Client: The target is a VOC domain-containing protein from Betaproteobacteria. The site mixes aromatic rings, hydroxyl groups and charges of both signs, so a nanobody has to cover greasy surface without stranding polar groups away from water.

The target sequence is: MAKKIRSPLQGLCIFAKNVKQVSLFYQQALGLKVQASDKTHDLLVGQDHEVVVHAISKAYAQSIEIESPPKCRDDAAMKPTFVVDDLEVVRAAAKANGGYLKPMKQAWRIRGYVVLDGWDPEGNVVQFKQVDG

The starting nanobody is: QVKLEESGGGLVQAGGSLRLSCAASGSLSSISAIGWFRQAPGKEREFVADIDWRIGIPYYADSVKGRFTIYRDNYKNTVYLQMNSLKPEDTAVYYCNAEDLENDEDYWGQGTQVTVSS

Structure prediction before any mutation:
Amino acid sequence: MAKKIRSPLQGLCIFAKNVKQVSLFYQQALGLKVQASDKTHDLLVGQDHEVVVHAISKAYAQSIEIESPPKCRDDAAMKPTFVVDDLEVVRAAAKANGGYLKPMKQAWRIRGYVVLDGWDPEGNVVQFKQVDG
Amino acid sequence: QVKLEESGGGLVQAGGSLRLSCAASGSLSSISAIGWFRQAPGKEREFVADIDWRIGIPYYADSVKGRFTIYRDNYKNTVYLQMNSLKPEDTAVYYCNAEDLENDEDYWGQGTQVTVSS
Repeated sequence: MAKKIRSPLQGLCIFAKNVKQVSLFYQQALGLKVQASDKTHDLLVGQDHEVVVHAISKAYAQSIEIESPPKCRDDAAMKPTFVVDDLEVVRAAAKANGGYLKPMKQAWRIRGYVVLDGWDPEGNVVQFKQVDG
Repeated sequence: QVKLEESGGGLVQAGGSLRLSCAASGSLSSISAIGWFRQAPGKEREFVADIDWRIGIPYYADSVKGRFTIYRDNYKNTVYLQMNSLKPEDTAVYYCNAEDLENDEDYWGQGTQVTVSS
């Protein structure tokens, strides 16, 4: 009789050379929990969204180098966006795992948010928003 | 227990094309990627291209991107490498490789020679 209704879930799959390092960044920056894990991926879940961090092929991964600190991939066509409680938690996660969050003086304010761009440990650009207040 | 059989190598003039085939047989359920490496005389073996076996995403070395295309035939468990705009520096023995990430193993074919003359 009743249809099982799934809650809307925003999802993102991020391909990574170092799955564990990238996964830790998103866990710490976004407060996500690991729901499932194997050698090919981590499934990170929050209240209303999920992030999958998935391995690229091992052979390809061994053929490339990611700079330390990572270079921003600033020509990407897509920029995922997350609302966070505190941008300084994101900055701490970036420091701990090799990512980056731009300085607060570069923030802009729009629609009631303070907005900053950063990137994960492999240079994938991500936007972070905090309620302005 | 994975067997890989390459074919399609040969001699071609610069600017020409070849298509390599890698037929995979045996127990493929744990294979994560199948693709190609190459080794020129006196050089280290290097990655060329592979394809994720489950989700079909291809990956390419920078030196071949835009010239080579990797794809698979799901019915035959065969991976193809279409090599266009060939250059003398593409001359090498090309090896098929199957990656088993779960068991941390690699399987290799015996190789097929590609020679690009100027």

Consultant: All structures and binding outcomes here are computed, not measured. At the start, the binder's framework residues F37 and F47 rest against a target helix, around A59. Its CDR2 loop reaches target F15, I56, S57 and Y60, while CDR3 meets target K39, T40 and K58.

Client: Take the binder substitutions D to Y at position 52 and E to D at position 99. D52, in CDR2, grazes target H54. E99, in CDR3, lies against target K58 and hydrogen-bonds to its backbone. What happens?

Consultant: Predicted affinity decreases sharply, and no reliable binding arrangement emerges. Aspartate may be too short to reach that backbone, but the two effects cannot be separated. The starting sequence remains our working design.

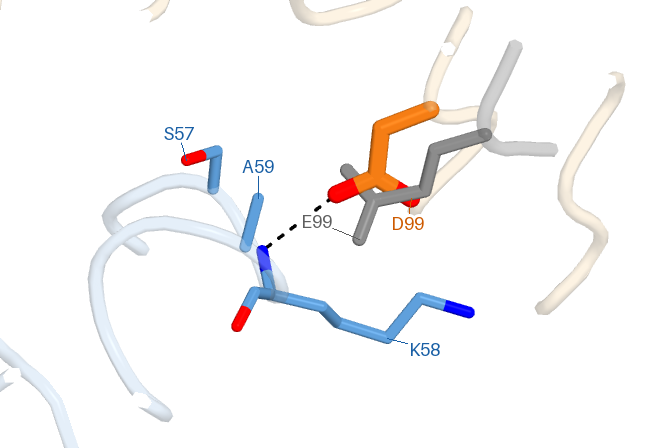
E to D at position 99 is shown with the old side chain gray, the new one orange, and target S57, K58 and A59 blue. Only one of the repeated predictions is pictured each time, with dashes for its possible hydrogen bonds; the discussion ignores those that don't recur across predictions.

Client: What about D to Y at position 52 with I to N at position 31? I31, in CDR1, has no lasting target contact.

Consultant: This pair is predicted to diminish binding, so it is dropped. The binder's placement is uncertain, leaving no contacts to explain why.

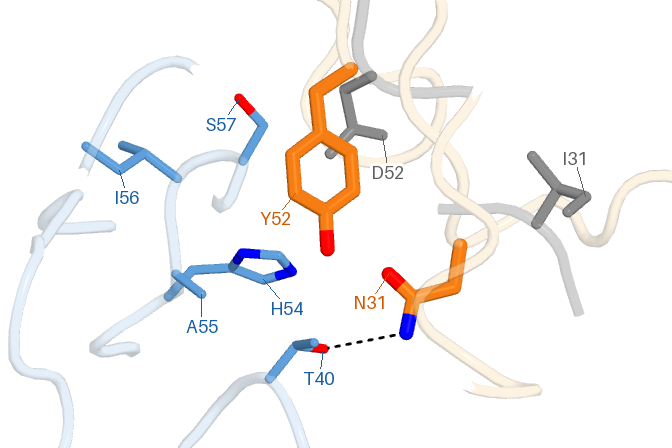
D to Y at position 52 and I to N at position 31 appear with target T40, H54, I56 and S57.

Client: In CDR3, consider L to R at position 101 and E to Q at position 102. L101 touches target K39, T40 and K58, and E102 sits near the similarly charged target D38.

Consultant: That is predicted to be very damaging, with no dependable pose. Glutamine should ease the repulsion between acids, but arginine may introduce a new one with the target's lysines.

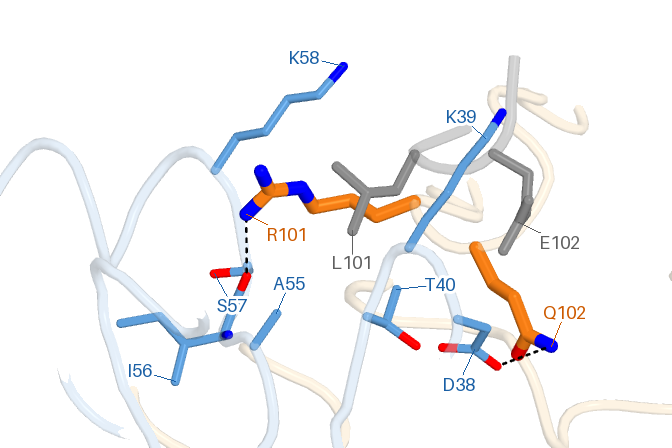
L to R at position 101 and E to Q at position 102 appear with target D38, K39, T40 and K58.

Client: In CDR2, how about I to V at position 57 and Y to R at position 59? I57 leans on target F15, and Y59 covers target I56, S57 and Y60.

Consultant: The modelled interface deteriorates badly, and the binder has no clear placement. A shorter hydrophobic side chain and a charge in place of a ring could both weaken nonpolar packing.

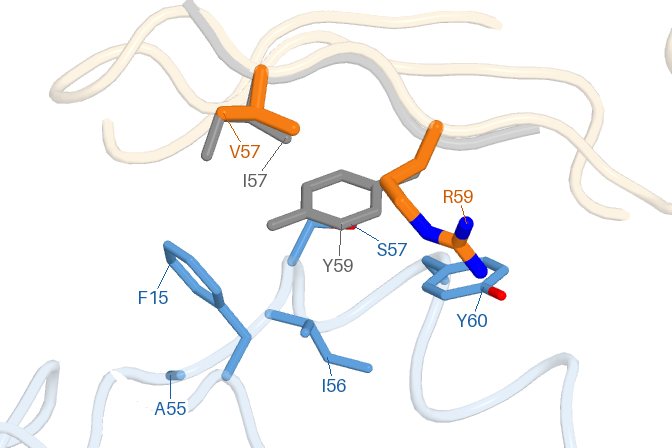
Y to R at position 59 and I to V at position 57 are overlaid on the earlier pose, near target F15, I56 and Y60.

Client: Suppose we take I to L at position 57, beside target F15, and D to K at position 106, where the CDR3 aspartate skims target K58?

Consultant: Predicted affinity decreases greatly, without a trustworthy structure. Leucine's different branching might fit the ring poorly, or the new lysine might repel target K58.

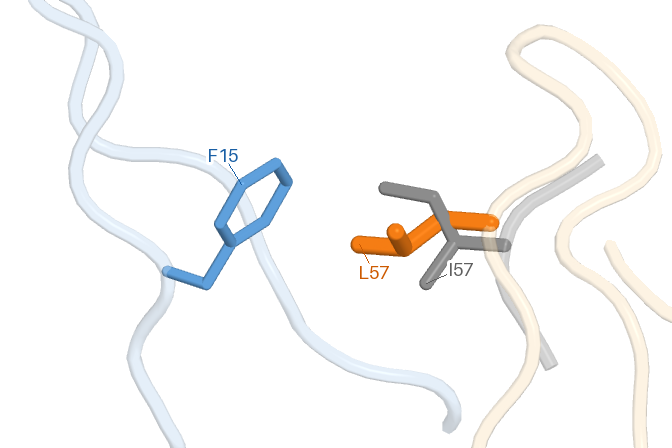
I to L at position 57 is shown beside target F15.

Client: And A to G at position 33 with L to I at position 101? A33, in CDR1, brushes target S57, while L101 meets target K39, T40 and K58.

Consultant: Together they are predicted to be very harmful, and no pose is convincing. Glycine may loosen the loop, or isoleucine's branch near the backbone may disturb packing. We still hold the starting sequence.

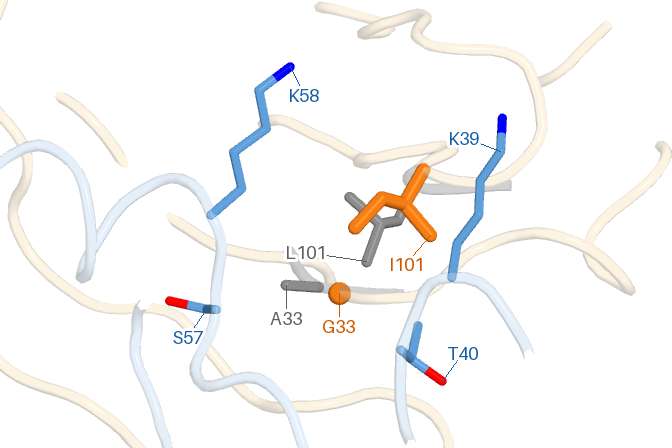
L to I at position 101 and A to G at position 33 appear with target K39, T40, S57 and K58.

Client: What of I to F at position 55 with E to D at position 99? I55, in CDR2, contacts target F15, and E99 holds the backbone of target K58.

Consultant: This is predicted to boost binding, and it becomes the working design. F55 touches target H54 as well as F15, and D99 forms a salt bridge with target K58. That lysine loses its packing with binder L101 and its bridge to binder D104. Broader aromatic contact or the relocated charge pair may outweigh those losses.

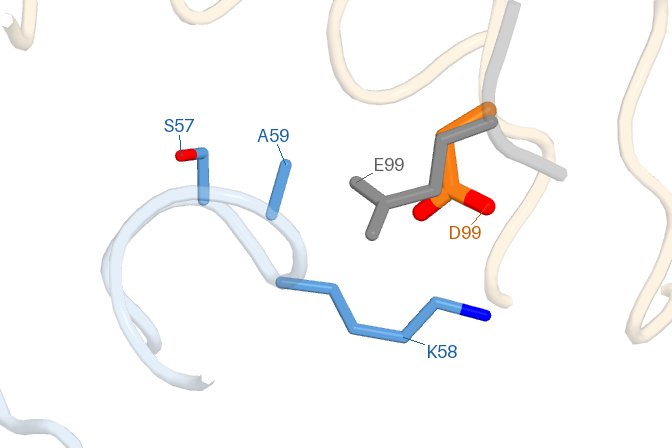
E to D at position 99 is shown with target S57, K58 and A59.

Client: On that background, what do I to N at position 31 and D to Y at position 52 do? I31 still lacks a steady partner, and D52 just reaches target H54 and A55.

Consultant: The modelled interface improves, and both are carried forward. N31 meets target T40, and Y52 spreads across target H54, I56 and S57, although binder L101 eases away from target K39. The ring plausibly fills space that aspartate leaves open. The same pair is predicted to be harmful in the starting sequence, so its value depends on the residues around it.

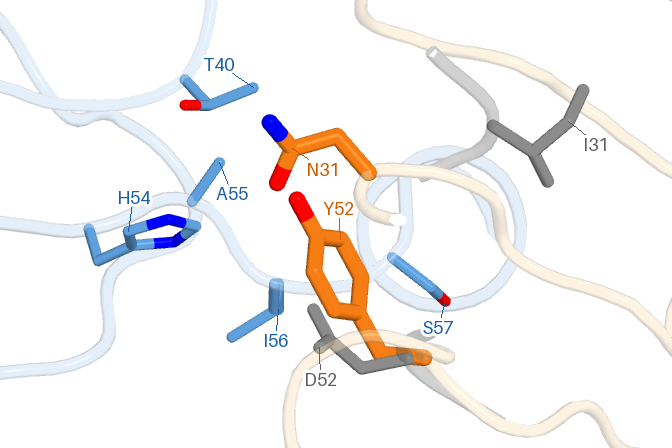
D to Y at position 52 and I to N at position 31 are drawn beside target T40, H54, I56 and S57.

Client: Now take A to T at position 33, at the edge of target S57, and Y to V at position 52, replacing the ring over target H54, I56 and S57.

Consultant: These are predicted to diminish binding severely, leaving no reliable pose. Valine probably cannot span the same surface, and threonine may crowd its neighbours.

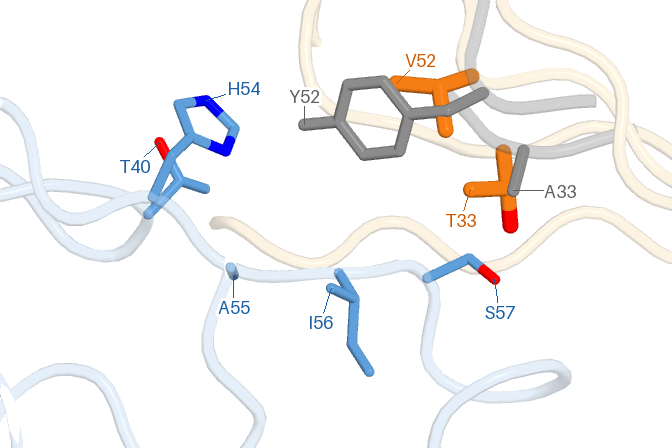
Y to V at position 52 and A to T at position 33 appear with target H54, I56 and S57.

Client: How about D to W at position 99 and L to E at position 101? D99 bridges to target K58, and L101 now only brushes target K39, T40 and K58.

Consultant: Predicted affinity decreases steeply, and the binding geometry is unresolved. Tryptophan may be too bulky, and glutamate may pay more to shed water than nearby lysines repay.

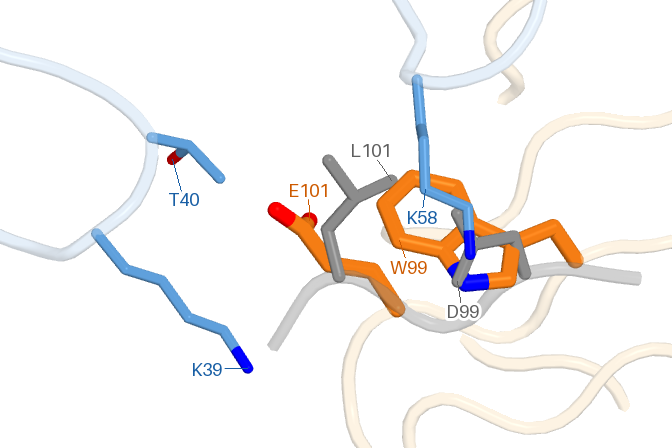
L to E at position 101 and D to W at position 99 appear with target K39, T40 and K58.

Client: Consider F to L at position 55 and D to E at position 99. F55 covers target F15 and H54, and D99 pairs with target K58.

Consultant: The modelled interface deteriorates markedly. L55 keeps the same partners, while E99 trades the salt bridge for packing against target S57 and K58 and hydrogen bonds to the backbone of target K58 and A59. Binder N31 and R54 gain hydrogen bonds to target T40, R54 bridges to target D38, and binder Y59 leaves target S57. With so much gained, the contacts do not readily explain the result.

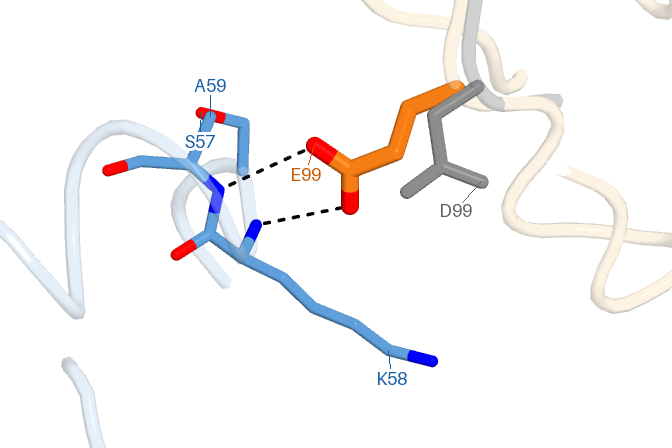
D to E at position 99 is shown with target S57, K58 and A59.

Client: What about D to W at position 50 and Y to L at position 52? D50, in CDR2, hydrogen-bonds to target S57, and Y52 lies over target H54, I56 and S57.

Consultant: The pair is predicted to be highly damaging, with no credible pose. Tryptophan cannot accept a hydrogen bond as aspartate does, and leucine lacks tyrosine's flat face; either could matter.

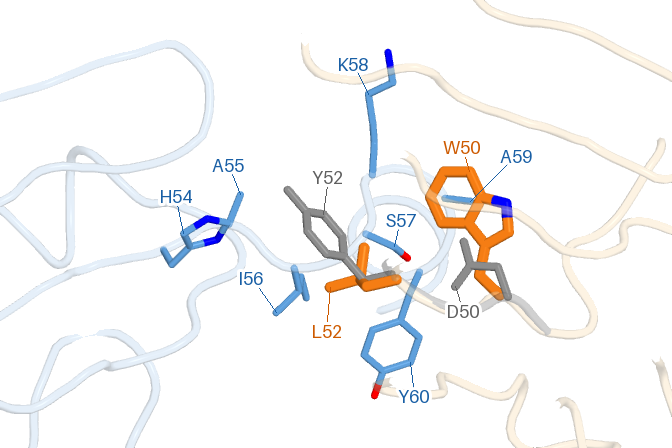
Y to L at position 52 and D to W at position 50 are overlaid on the earlier pose, near target H54, I56, S57 and Y60.

Client: And D to N at position 99 with L to M at position 101? D99 has its salt bridge to target K58, and L101 skims target K39, T40 and K58.

Consultant: Predicted affinity increases, making this the working design. N99 rests against target K58 without a salt bridge, and M101 settles onto target S57 and K58. Flexible methionine may reach surface that leucine misses, and the charge at position 99 appears dispensable in this setting.

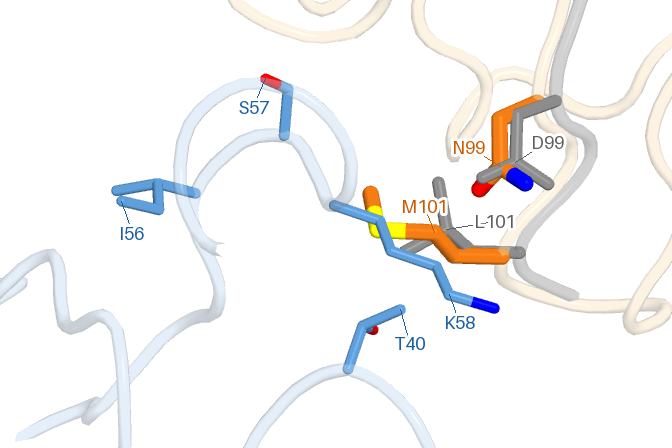
L to M at position 101 and D to N at position 99 appear with target T40, S57 and K58.

Client: Take D to S at position 50 and F to V at position 55. D50 bonds to target S57, and F55 contacts target F15 and H54.

Consultant: This design is predicted to diminish binding greatly, and its placement is unclear. Both replacements are shorter and may fail to reach their partners.

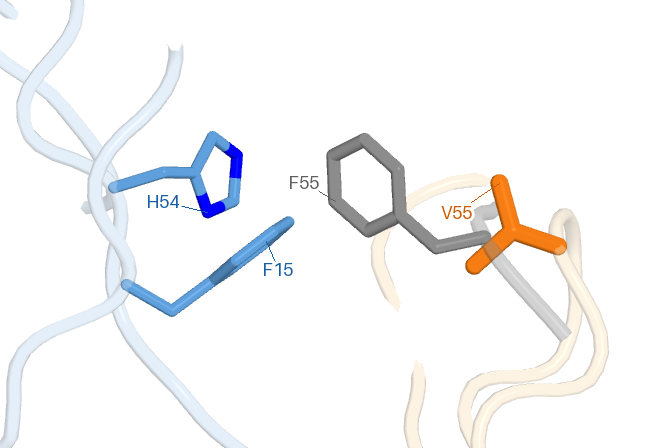
F to V at position 55 is overlaid on the earlier pose, beside target F15 and H54.

Client: What follows from F to I at position 55 and M to Y at position 101? F55 sits against target F15 and H54, and M101 against target S57 and K58.

Consultant: The combination is predicted to be advantageous and becomes the working design. I55 keeps the phenylalanine's partners. Y101 lies against target T40 and K58 and hydrogen-bonds to the lysine's backbone. Binder Y52 and R54 gain hydrogen bonds to target T40, and R54 bridges to target D38, while binder N31 and N99 lose their packing with target T40 and K58 respectively. Tyrosine's mix of ring and hydroxyl may suit this partly polar patch, though its contribution is not isolated.

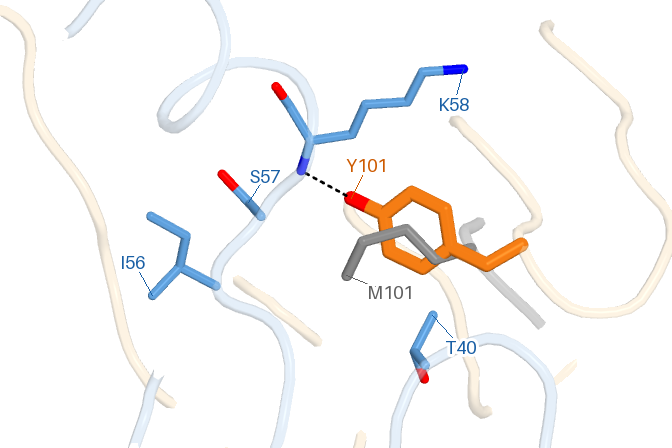
M to Y at position 101 is shown with target T40, S57 and K58.

Client: How about A to G at position 33, near target S57, and Y to E at position 101, replacing that ring against target T40 and K58?

Consultant: The modelled interface deteriorates substantially. G33 has no lasting contact, and E101 still touches target T40 and K58 but loses the backbone hydrogen bond. Binder N31 regains packing with target T40. The missing bond, the smaller surface or a looser CDR1 could be responsible.

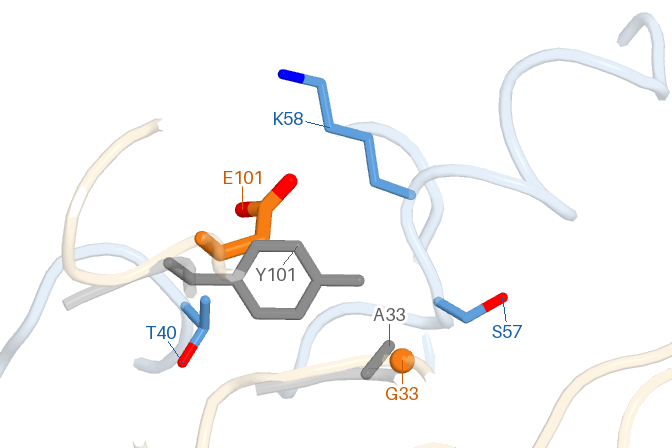
Y to E at position 101 and A to G at position 33 appear with target T40, S57 and K58.

Client: And N to I at position 31 with W to L at position 53? N31 now hydrogen-bonds to target T40, while W53, in CDR2, has no consistent target partner.

Consultant: These are predicted to be strongly harmful, with no dependable pose. Isoleucine's side chain cannot make that bond, and the tryptophan may help shape its loop.

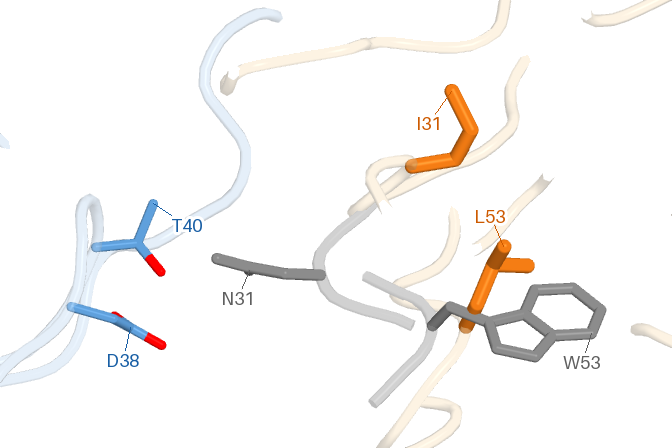
N to I at position 31 and W to L at position 53 are overlaid on the earlier pose, near target D38 and T40.

Client: Which design comes out best overall?

Consultant: The one carrying I to N at position 31, D to Y at position 52, E to N at position 99 and L to Y at position 101, with position 55 back at isoleucine. Its predicted affinity increases greatly over the start, and its interface is modelled with confidence.

Its sequence is: QVKLEESGGGLVQAGGSLRLSCAASGSLSSNSAIGWFRQAPGKEREFVADIYWRIGIPYYADSVKGRFTIYRDNYKNTVYLQMNSLKPEDTAVYYCNANDYENDEDYWGQGTQVTVSS

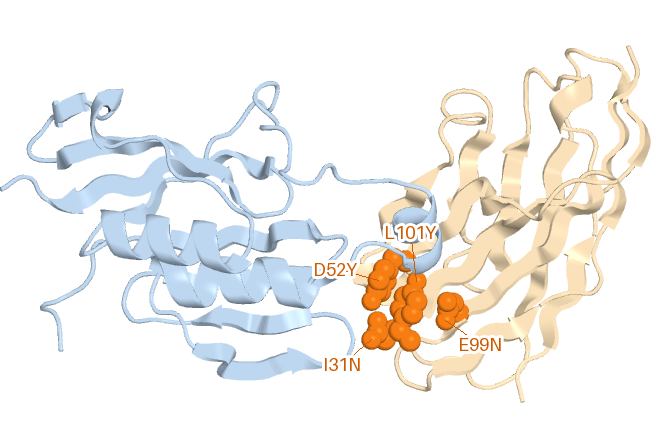
The whole final complex shows the target in pale blue, the binder in pale orange, and side chains that differ from the start as orange spheres.

Client: So what does this target want from a binder?

Consultant: The predictions favor hydrophobic cover combined with well-placed polar groups. Binder F37 and F47 meet the target helix, isoleucines 55 and 57 cover target F15, and tyrosines 52 and 59 lie along target I56 and S57. Position 101 does best with a tyrosine against target T40 and K58, alongside a neutral asparagine at 99. For polar contacts, binder D50 bonds to target S57, binder N31, Y52 and R54 bond to target T40, and binder R54 and D104 pair with target D38 and K39 respectively.

The predictions disfavor designs with charge at binder positions 59 or 101, aliphatic residues at 52, leucine or valine at 55 or 57, tryptophan at 99, or replacements for A33 or D50. Because the substitutions come in pairs, each warning is tentative and worth rechecking when neighbouring residues change.